# Fitting a nanobody to an XRE family regulator

A surface that mixes carboxylates, exposed backbone and hydrophobic side chains is awkward to bind. A partner has to cover the greasy parts while replacing the water it strips from the polar ones. That is the problem at this site, a patch of helices and loops on an XRE family transcriptional regulator from Gammaproteobacteria.

Target sequence: MDIGVAFGRAVKLRRTELDLSQEELADAAGLARSFVSGIERGVSSASVQSVWKLSVALDCLPSDLWLSAERVYRDAKKR

Starting nanobody: QVQLVESGGGLVQPGGSLRLSCAASGFTFSYRSMNWVRQPPGKGLEWVSGIRGRGYIKTYADSVEGRFTIIRDNDKKMVYLQMTSLKTEDTAVYYCAREEPGGVRGSISSLDVEGQGTQVTVSS

Predicted structure:
Amino acid sequence: MDIGVAFGRAVKLRRTELDLSQEELADAAGLARSFVSGIERGVSSASVQSVWKLSVALDCLPSDLWLSAERVYRDAKKR
Amino acid sequence: QVQLVESGGGLVQPGGSLRLSCAASGFTFSYRSMNWVRQPPGKGLEWVSGIRGRGYIKTYADSVEGRFTIIRDNDKKMVYLQMTSLKTEDTAVYYCAREEPGGVRGSISSLDVEGQGTQVTVSS
């Protein structure tokens, strides 16, 4: 599993936990919906600033997203 | 037509308490970080406290930490500032402000201050 795919899954997990659509997350973060979709699918790269914007909108720390991503990555590697 | 209406200010003695209220309308309230800023007499705006959209993360200026508590009620679209142990230095007009998406802790430049504010006066 690509680390970008793992990060995208972490974003999706937190977004769905908050009952937000991709459009709602994009709106709250000040990002394009297509970019949020690309981040979640692992086909777009998030800059440091984009990660910050996502964390604010998702009411968490950037480190929370990365810890979640690392867990996703590690779990997929055991397969 | 974003509207932010502050209330709850007044005259209080040092050591006293007040609770400020901010009624919000015209935007999706739960998506936006909200903040309190204040303007002391003859001075510029000073950031006081912030709260993220779901209320999980709250932040405070060093000068008020431990004395002030920011609270939000997303169902009623309200932000509150519970102030205790008030000092004469806390005398100011207090405003609530909506934060730009992706705003930075304590940055006045990313805040949208639109209300008339509410006066807090701490005096013997």

All structures and binding outcomes here are computed rather than measured. Numbering runs sequentially along each chain and follows no antibody scheme.

In the starting complex, the nanobody's CDR2 loop gathers around target D59, hydrogen-bonding to it through the backbone of R54, G55, Y56 and I57. CDR1 meets target L20 and E24, and CDR3 lies near target A28 and W52. Each variant is made from, and compared with, the best design so far, called the working design.

## 1. R52A/P101Y

Binder R52 hydrogen-bonds to the backbone of target S55 and C60 and lies against V56 and D59. Binder P101 only grazes the target from D27 to G30. Our model estimates that R52A/P101Y diminishes binding, so the start remains the working design. The variant has no reliable placement from which to read contacts. Alanine cannot make the arginine's hydrogen bonds, a likely cost, though the tyrosine may contribute.

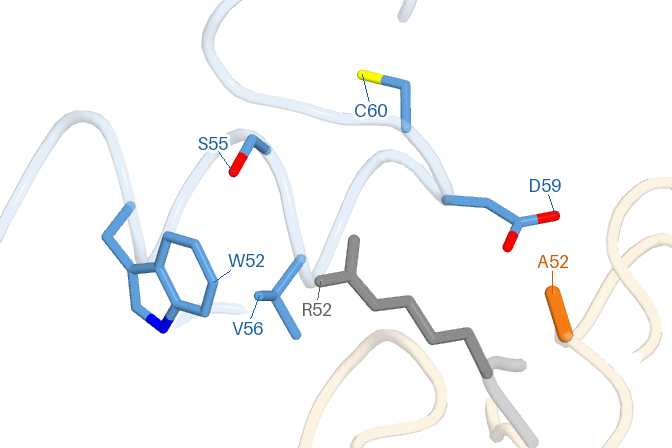
R52A beside target S55, V56, D59 and C60, with the old side chain gray, the new one orange and target residues blue. The close-ups each come from a single predicted structure, whose polar contacts are dashed; only those that persist from model to model count as bonds in the text.

## 2. R52G/R54L/G103R

Alongside binder R52, R54 rests on target L18 and D59 and hydrogen-bonds to the L18 backbone. Binder G103 skims target W52 and V56. In the prediction, this variant looks like a worse binder than the working design and is dropped. Its position on the target is uncertain. Neither glycine nor leucine has a side-chain donor, so the target backbone probably loses its partners.

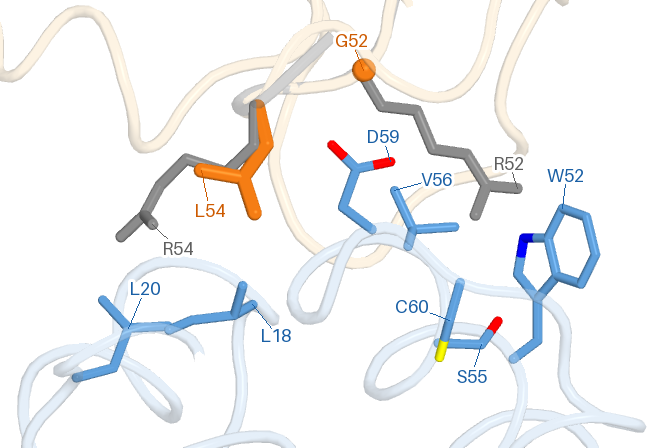
R52G/R54L overlaid on the earlier pose, with target L18, S55, D59 and C60.

## 3. Y31K/P101F

Binder Y31 leans on target L20 and E24 and hydrogen-bonds to the latter, while P101 makes only light contact. When Y31K/P101F is applied, contact with the target is expected to weaken, and the start stays. No dependable complex emerges. Lysine could in principle pair with target E24, but any such benefit seems too small to offset losing one aromatic ring and adding another elsewhere.

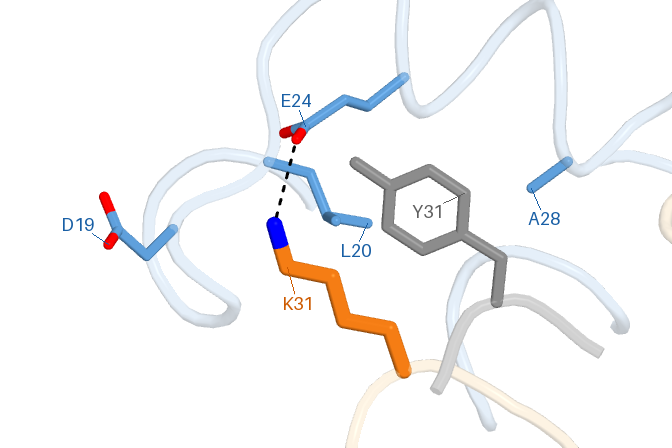
Y31K beside target L20, E24 and A28.

## 4. R52L/R54E/G103A

These substitutions replace both binder arginines next to target D59, plus the glycine near target W52. Set against the working design, the variant is predicted to bind more weakly and is not kept. Its contacts cannot be assigned. Beyond the lost donors, glutamate would bring negative charge close to D59, plausibly repelling it.

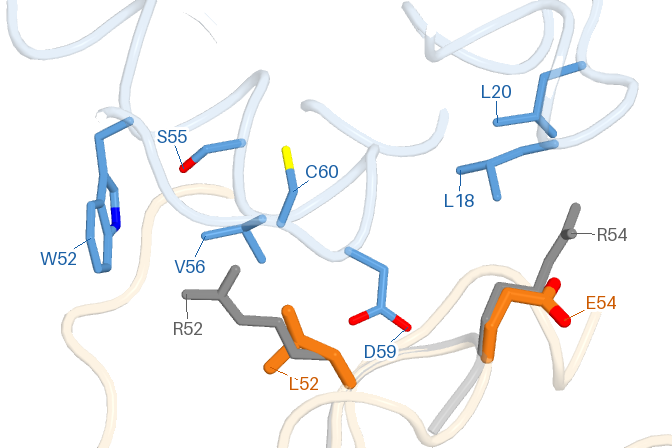
R52L/R54E overlaid on the earlier pose, with target L18, V56 and D59.

## 5. R52S/R54S/I57L

The same arginines change along with binder I57, whose side chain sits against target C60 and L61. Per the model, the combination probably impairs recognition, leaving the working design unchanged. The binding geometry is unresolved. Serine can donate a hydrogen bond, but is presumably too short to reach the backbone groups that arginine does.

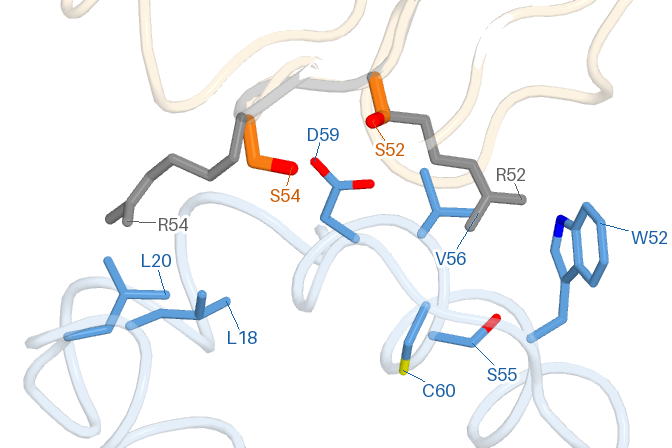
R52S/R54S overlaid on the earlier pose, with target L18, S55 and C60.

## 6. R52K/G53Y/P101F

Binder R52 bridges target S55 and C60, G53 brushes target D59, and P101 lies loosely by target A28. On this prediction, the substitutions would make binding weaker, and they are set aside. No trustworthy pose results. Lysine keeps the charge but lacks arginine's broad array of donors, although either new aromatic ring could equally be responsible.

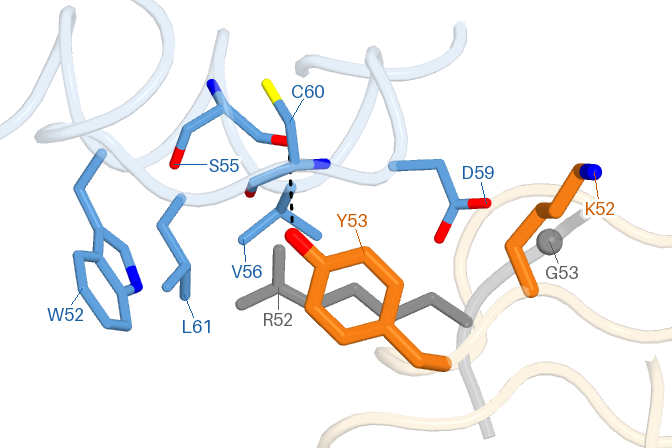
R52K/G53Y beside target S55, V56, D59 and C60.

## 7. G53K/G103M

Both binder glycines make marginal contact, G53 with target D59 and G103 with target W52 and V56. Our model estimates that G53K/G103M reduces binding, so neither is retained. The nanobody cannot be placed with confidence. With so little direct contact to lose, the cost may be crowding or altered loop shape, since glycine allows backbone angles that other residues resist.

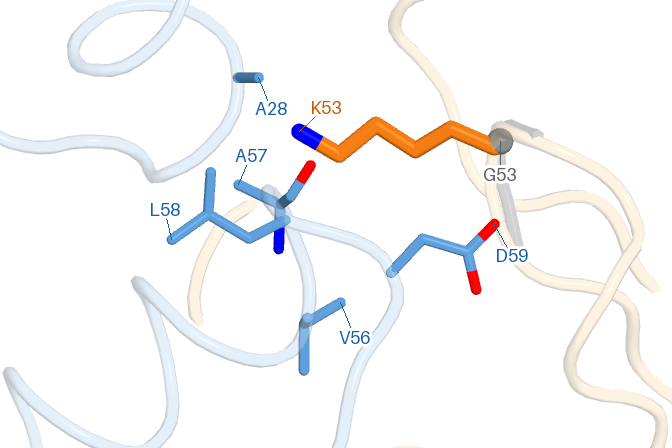
G53K overlaid on the earlier pose, with target V56, A57, L58 and D59.

## 8. Y31F/R52G/P101S

Binder Y31 offers its hydroxyl to target E24, R52 bonds to the target backbone, and P101 skirts target D27 to G30. The modelled variant looks like a poorer binder than the working design, which stands. There is no credible arrangement to inspect. Hydrogen-bonding groups vanish at two sites and serine may loosen CDR3, but these effects cannot be separated.

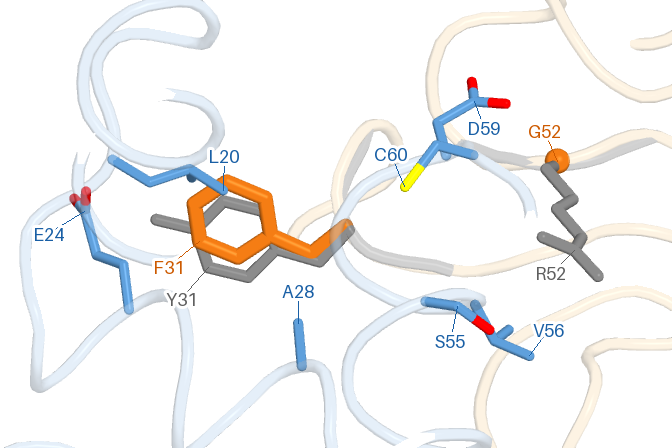
Y31F/R52G overlaid on the earlier pose, with target L20, E24, S55 and C60.

## 9. Y31V/I57L/G103F

Binder Y31 covers target L20 and E24, I57 meets target C60 and L61, and G103 just reaches target W52. With these substitutions, predicted contact with the target weakens, so the start is retained. The pose is again uncertain. Leucine's different branching, the added phenylalanine bulk or the missing tyrosine could each disturb the fit.

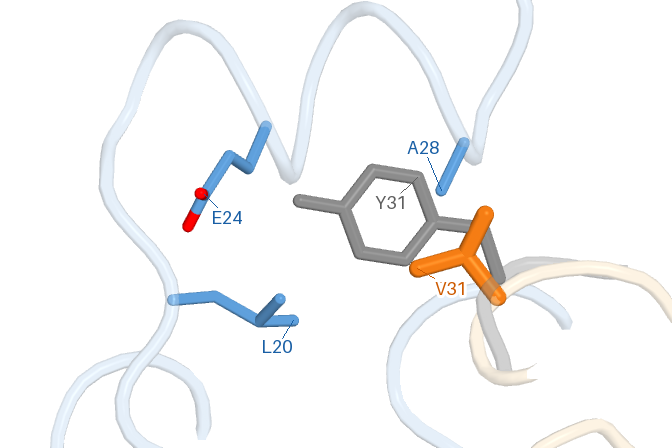
Y31V overlaid on the earlier pose, with target L20, E24 and A28.

## 10. Y31S/R105M

Binder Y31 contacts target L20 and E24, whereas R105 has no steady partner on the target. Compared with the working design, Y31S/R105M is predicted to bind more tightly, and it becomes the new working design.

S31 gives up the tyrosine's contacts and only brushes target A28. The gains appear in CDR3, where the G102 backbone hydrogen-bonds to target W52 and V104 settles against that tryptophan. Either substitution might let the loop sit differently, but their own contacts do not explain the result.

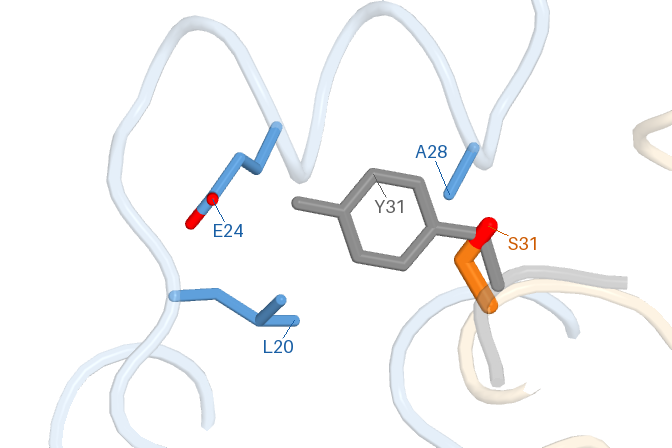
Y31S beside target L20, E24 and A28.

## 11. E99M/G102Y

Binder E99 grazes target V56, and G102 makes its backbone hydrogen bond to target W52. Per the model, E99M/G102Y probably impairs recognition, so variant 10 stays.

M99 has no consistent contact. Y102 keeps the W52 bond, adds bonds to the backbone of target A28, A29 and G30, and lies against A29, K53 and V56. Binder Y56 also reaches target L18. However, R54 loses its bond to the L18 backbone, and target W52 loses both the V104 contact and a bond to the G103 backbone. Accommodating the tyrosine may cost more than it returns, though removing E99 could also matter.

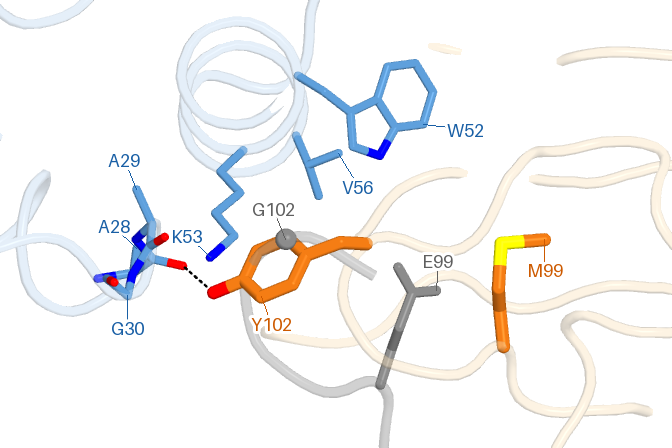
E99M/G102Y with target A28, A29, G30, W52, K53 and V56.

## 12. R52G/P101I

Binder R52 still holds the backbone of target S55 and C60, and P101 sits lightly near target A29. On this prediction, R52G/P101I would make binding far weaker, and the pair is discarded. No convincing complex remains. Removing the well-connected arginine is the likelier cause, although it is not tested alone.

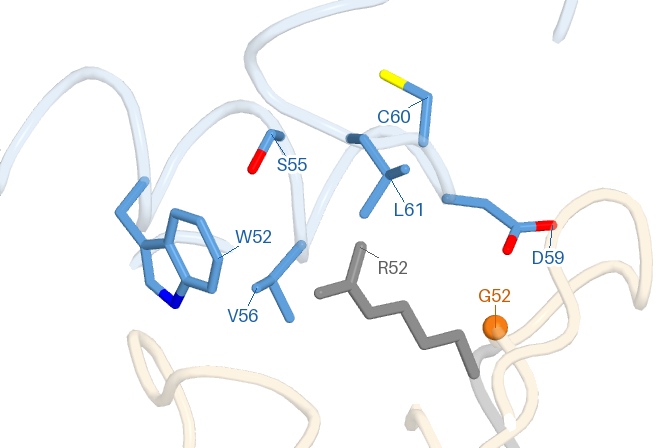
R52G beside target S55, V56, D59 and C60.

## 13. P101N/V104M

Binder P101 skims target D27 to G30, while V104 rests on target W52. Our model estimates that P101N/V104M diminishes binding, so variant 10 continues.

N101 hydrogen-bonds to the target D27 backbone and contacts D27 and A28, and M104 stays on W52. Binder G102 gains a backbone-to-backbone bond with target A28, but both G102 and G103 lose their bonds to W52. The loop seems drawn toward A28 in an unprofitable exchange.

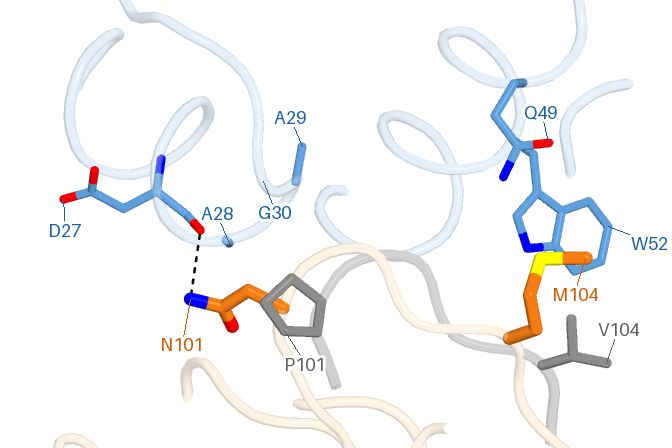
P101N/V104M with target D27, A28, Q49 and W52.

## 14. S31T/P101I/V104L

Binder S31 and P101 make glancing contacts around target A28, and V104 lies against target W52. In the prediction, this variant looks like a better binder than the working design, and all three substitutions carry forward.

T31 now presses against target A28 and I101 against A29, while L104 keeps the W52 contact. Modestly larger side chains plausibly fill gaps without displacing existing bonds, though none can be credited individually.

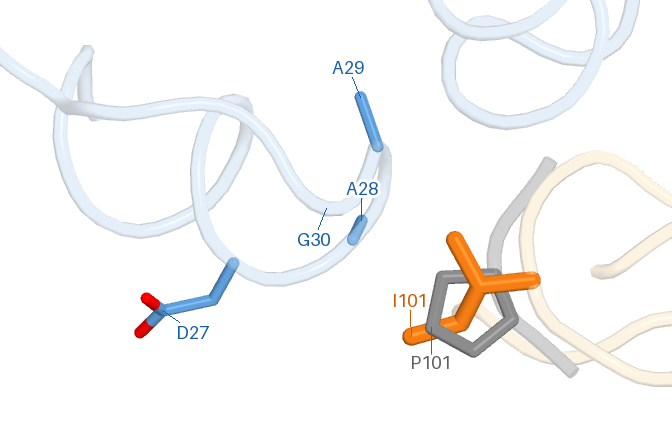
P101I beside target D27, A28, A29 and G30.

## 15. R52G/I101R/M105R

Binder R52 bonds to target S55 and C60, I101 touches target A29, and M105 has no lasting contact. When these substitutions are applied, contact with the target is expected to weaken greatly, so variant 14 remains. The new interface cannot be modelled reliably. Arginines added to CDR3 apparently do not compensate for the one removed from CDR2, suggesting that placement matters more than overall charge.

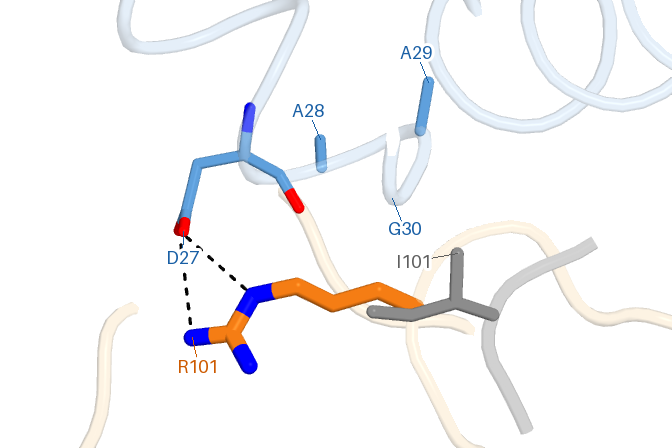
I101R beside target D27, A28, A29 and G30.

## 16. Y56W/I57R

Both binder residues hydrogen-bond to target D59 through their backbone. The Y56 side chain also lies on D59, and that of I57 on target C60 and L61. Against the working design, the variant is predicted to bind far more weakly and is dropped. It finds no well-defined position. A larger ring, or a charge at a hydrophobic contact, could dislodge the backbone that holds D59.

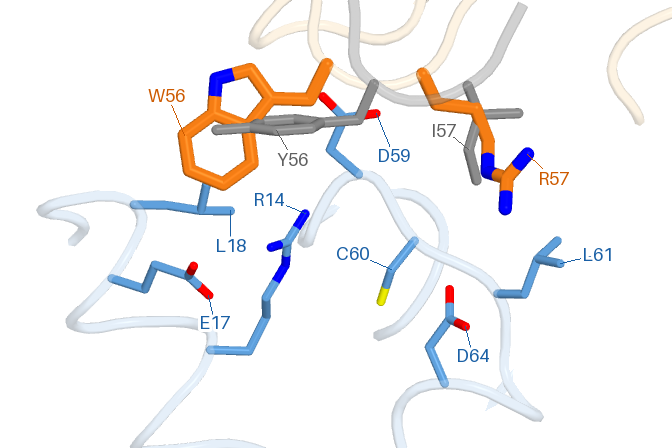
Y56W/I57R with target R14, L18, D59, C60 and L61.

## 17. I101P/G103E

Binder I101 sits against target A29, and the G103 backbone hydrogen-bonds to target W52. On this prediction, I101P/G103E would make binding stronger, and it becomes the working design.

The restored proline only grazes target D27 to G30, and E103 only brushes W52. Neither position 102 nor 103 now bonds to W52, and T31 loses its fit against target A28. In return, L104 adds target Q49 and K53 to its W52 contact. Better seating of this leucine may outweigh the losses. Glutamate might also be attracted to target K53, but no salt bridge is seen.

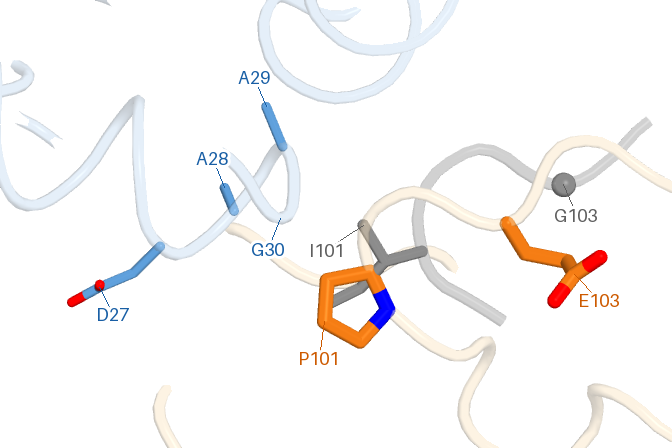
I101P/G103E with target D27, A28, A29 and G30.

## The best design

Variant 17 ranks highest, with a confidently modelled interface and far better predicted binding than the start. It differs from the start by Y31T/G103E/V104L/R105M.

Final sequence: QVQLVESGGGLVQPGGSLRLSCAASGFTFSTRSMNWVRQPPGKGLEWVSGIRGRGYIKTYADSVEGRFTIIRDNDKKMVYLQMTSLKTEDTAVYYCAREEPGELMGSISSLDVEGQGTQVTVSS

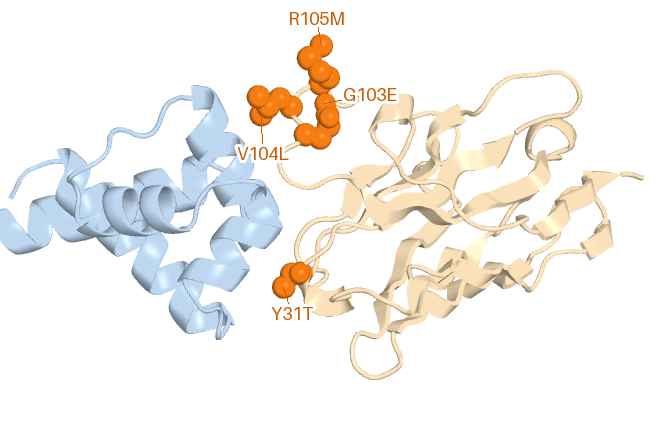
The whole final complex, with the target pale blue, the binder pale orange and side chains that differ from the start as orange spheres.

## What this target wants

The predictions favor an intact CDR2 around target D59, held by backbone hydrogen bonds from binder positions 54 to 57. They favor arginines at 52 and 54, long donors that reach the target backbone at S55, C60 and L18. Glycine at 53, tyrosine at 56 and isoleucine at 57 complete the fit, the isoleucine lying against target C60 and L61.

The second favored anchor is an aliphatic side chain at binder 104, with leucine spanning target Q49, W52 and K53. A small hydroxyl-bearing residue at 31, proline or isoleucine at 101, glutamate at 103 and methionine at 105 all accompany predicted gains. Because substitutions always come in groups, each preference is an inference.

The predictions disfavor replacing the CDR2 arginines, enlarging binder G53 or altering the Y56 and I57 pair. Variants with aromatic rings at binder 101 to 103 also rank lower, and extra hydrogen bonds toward target D27 to G30 bring no predicted benefit in variants that also loosen the hold on target W52.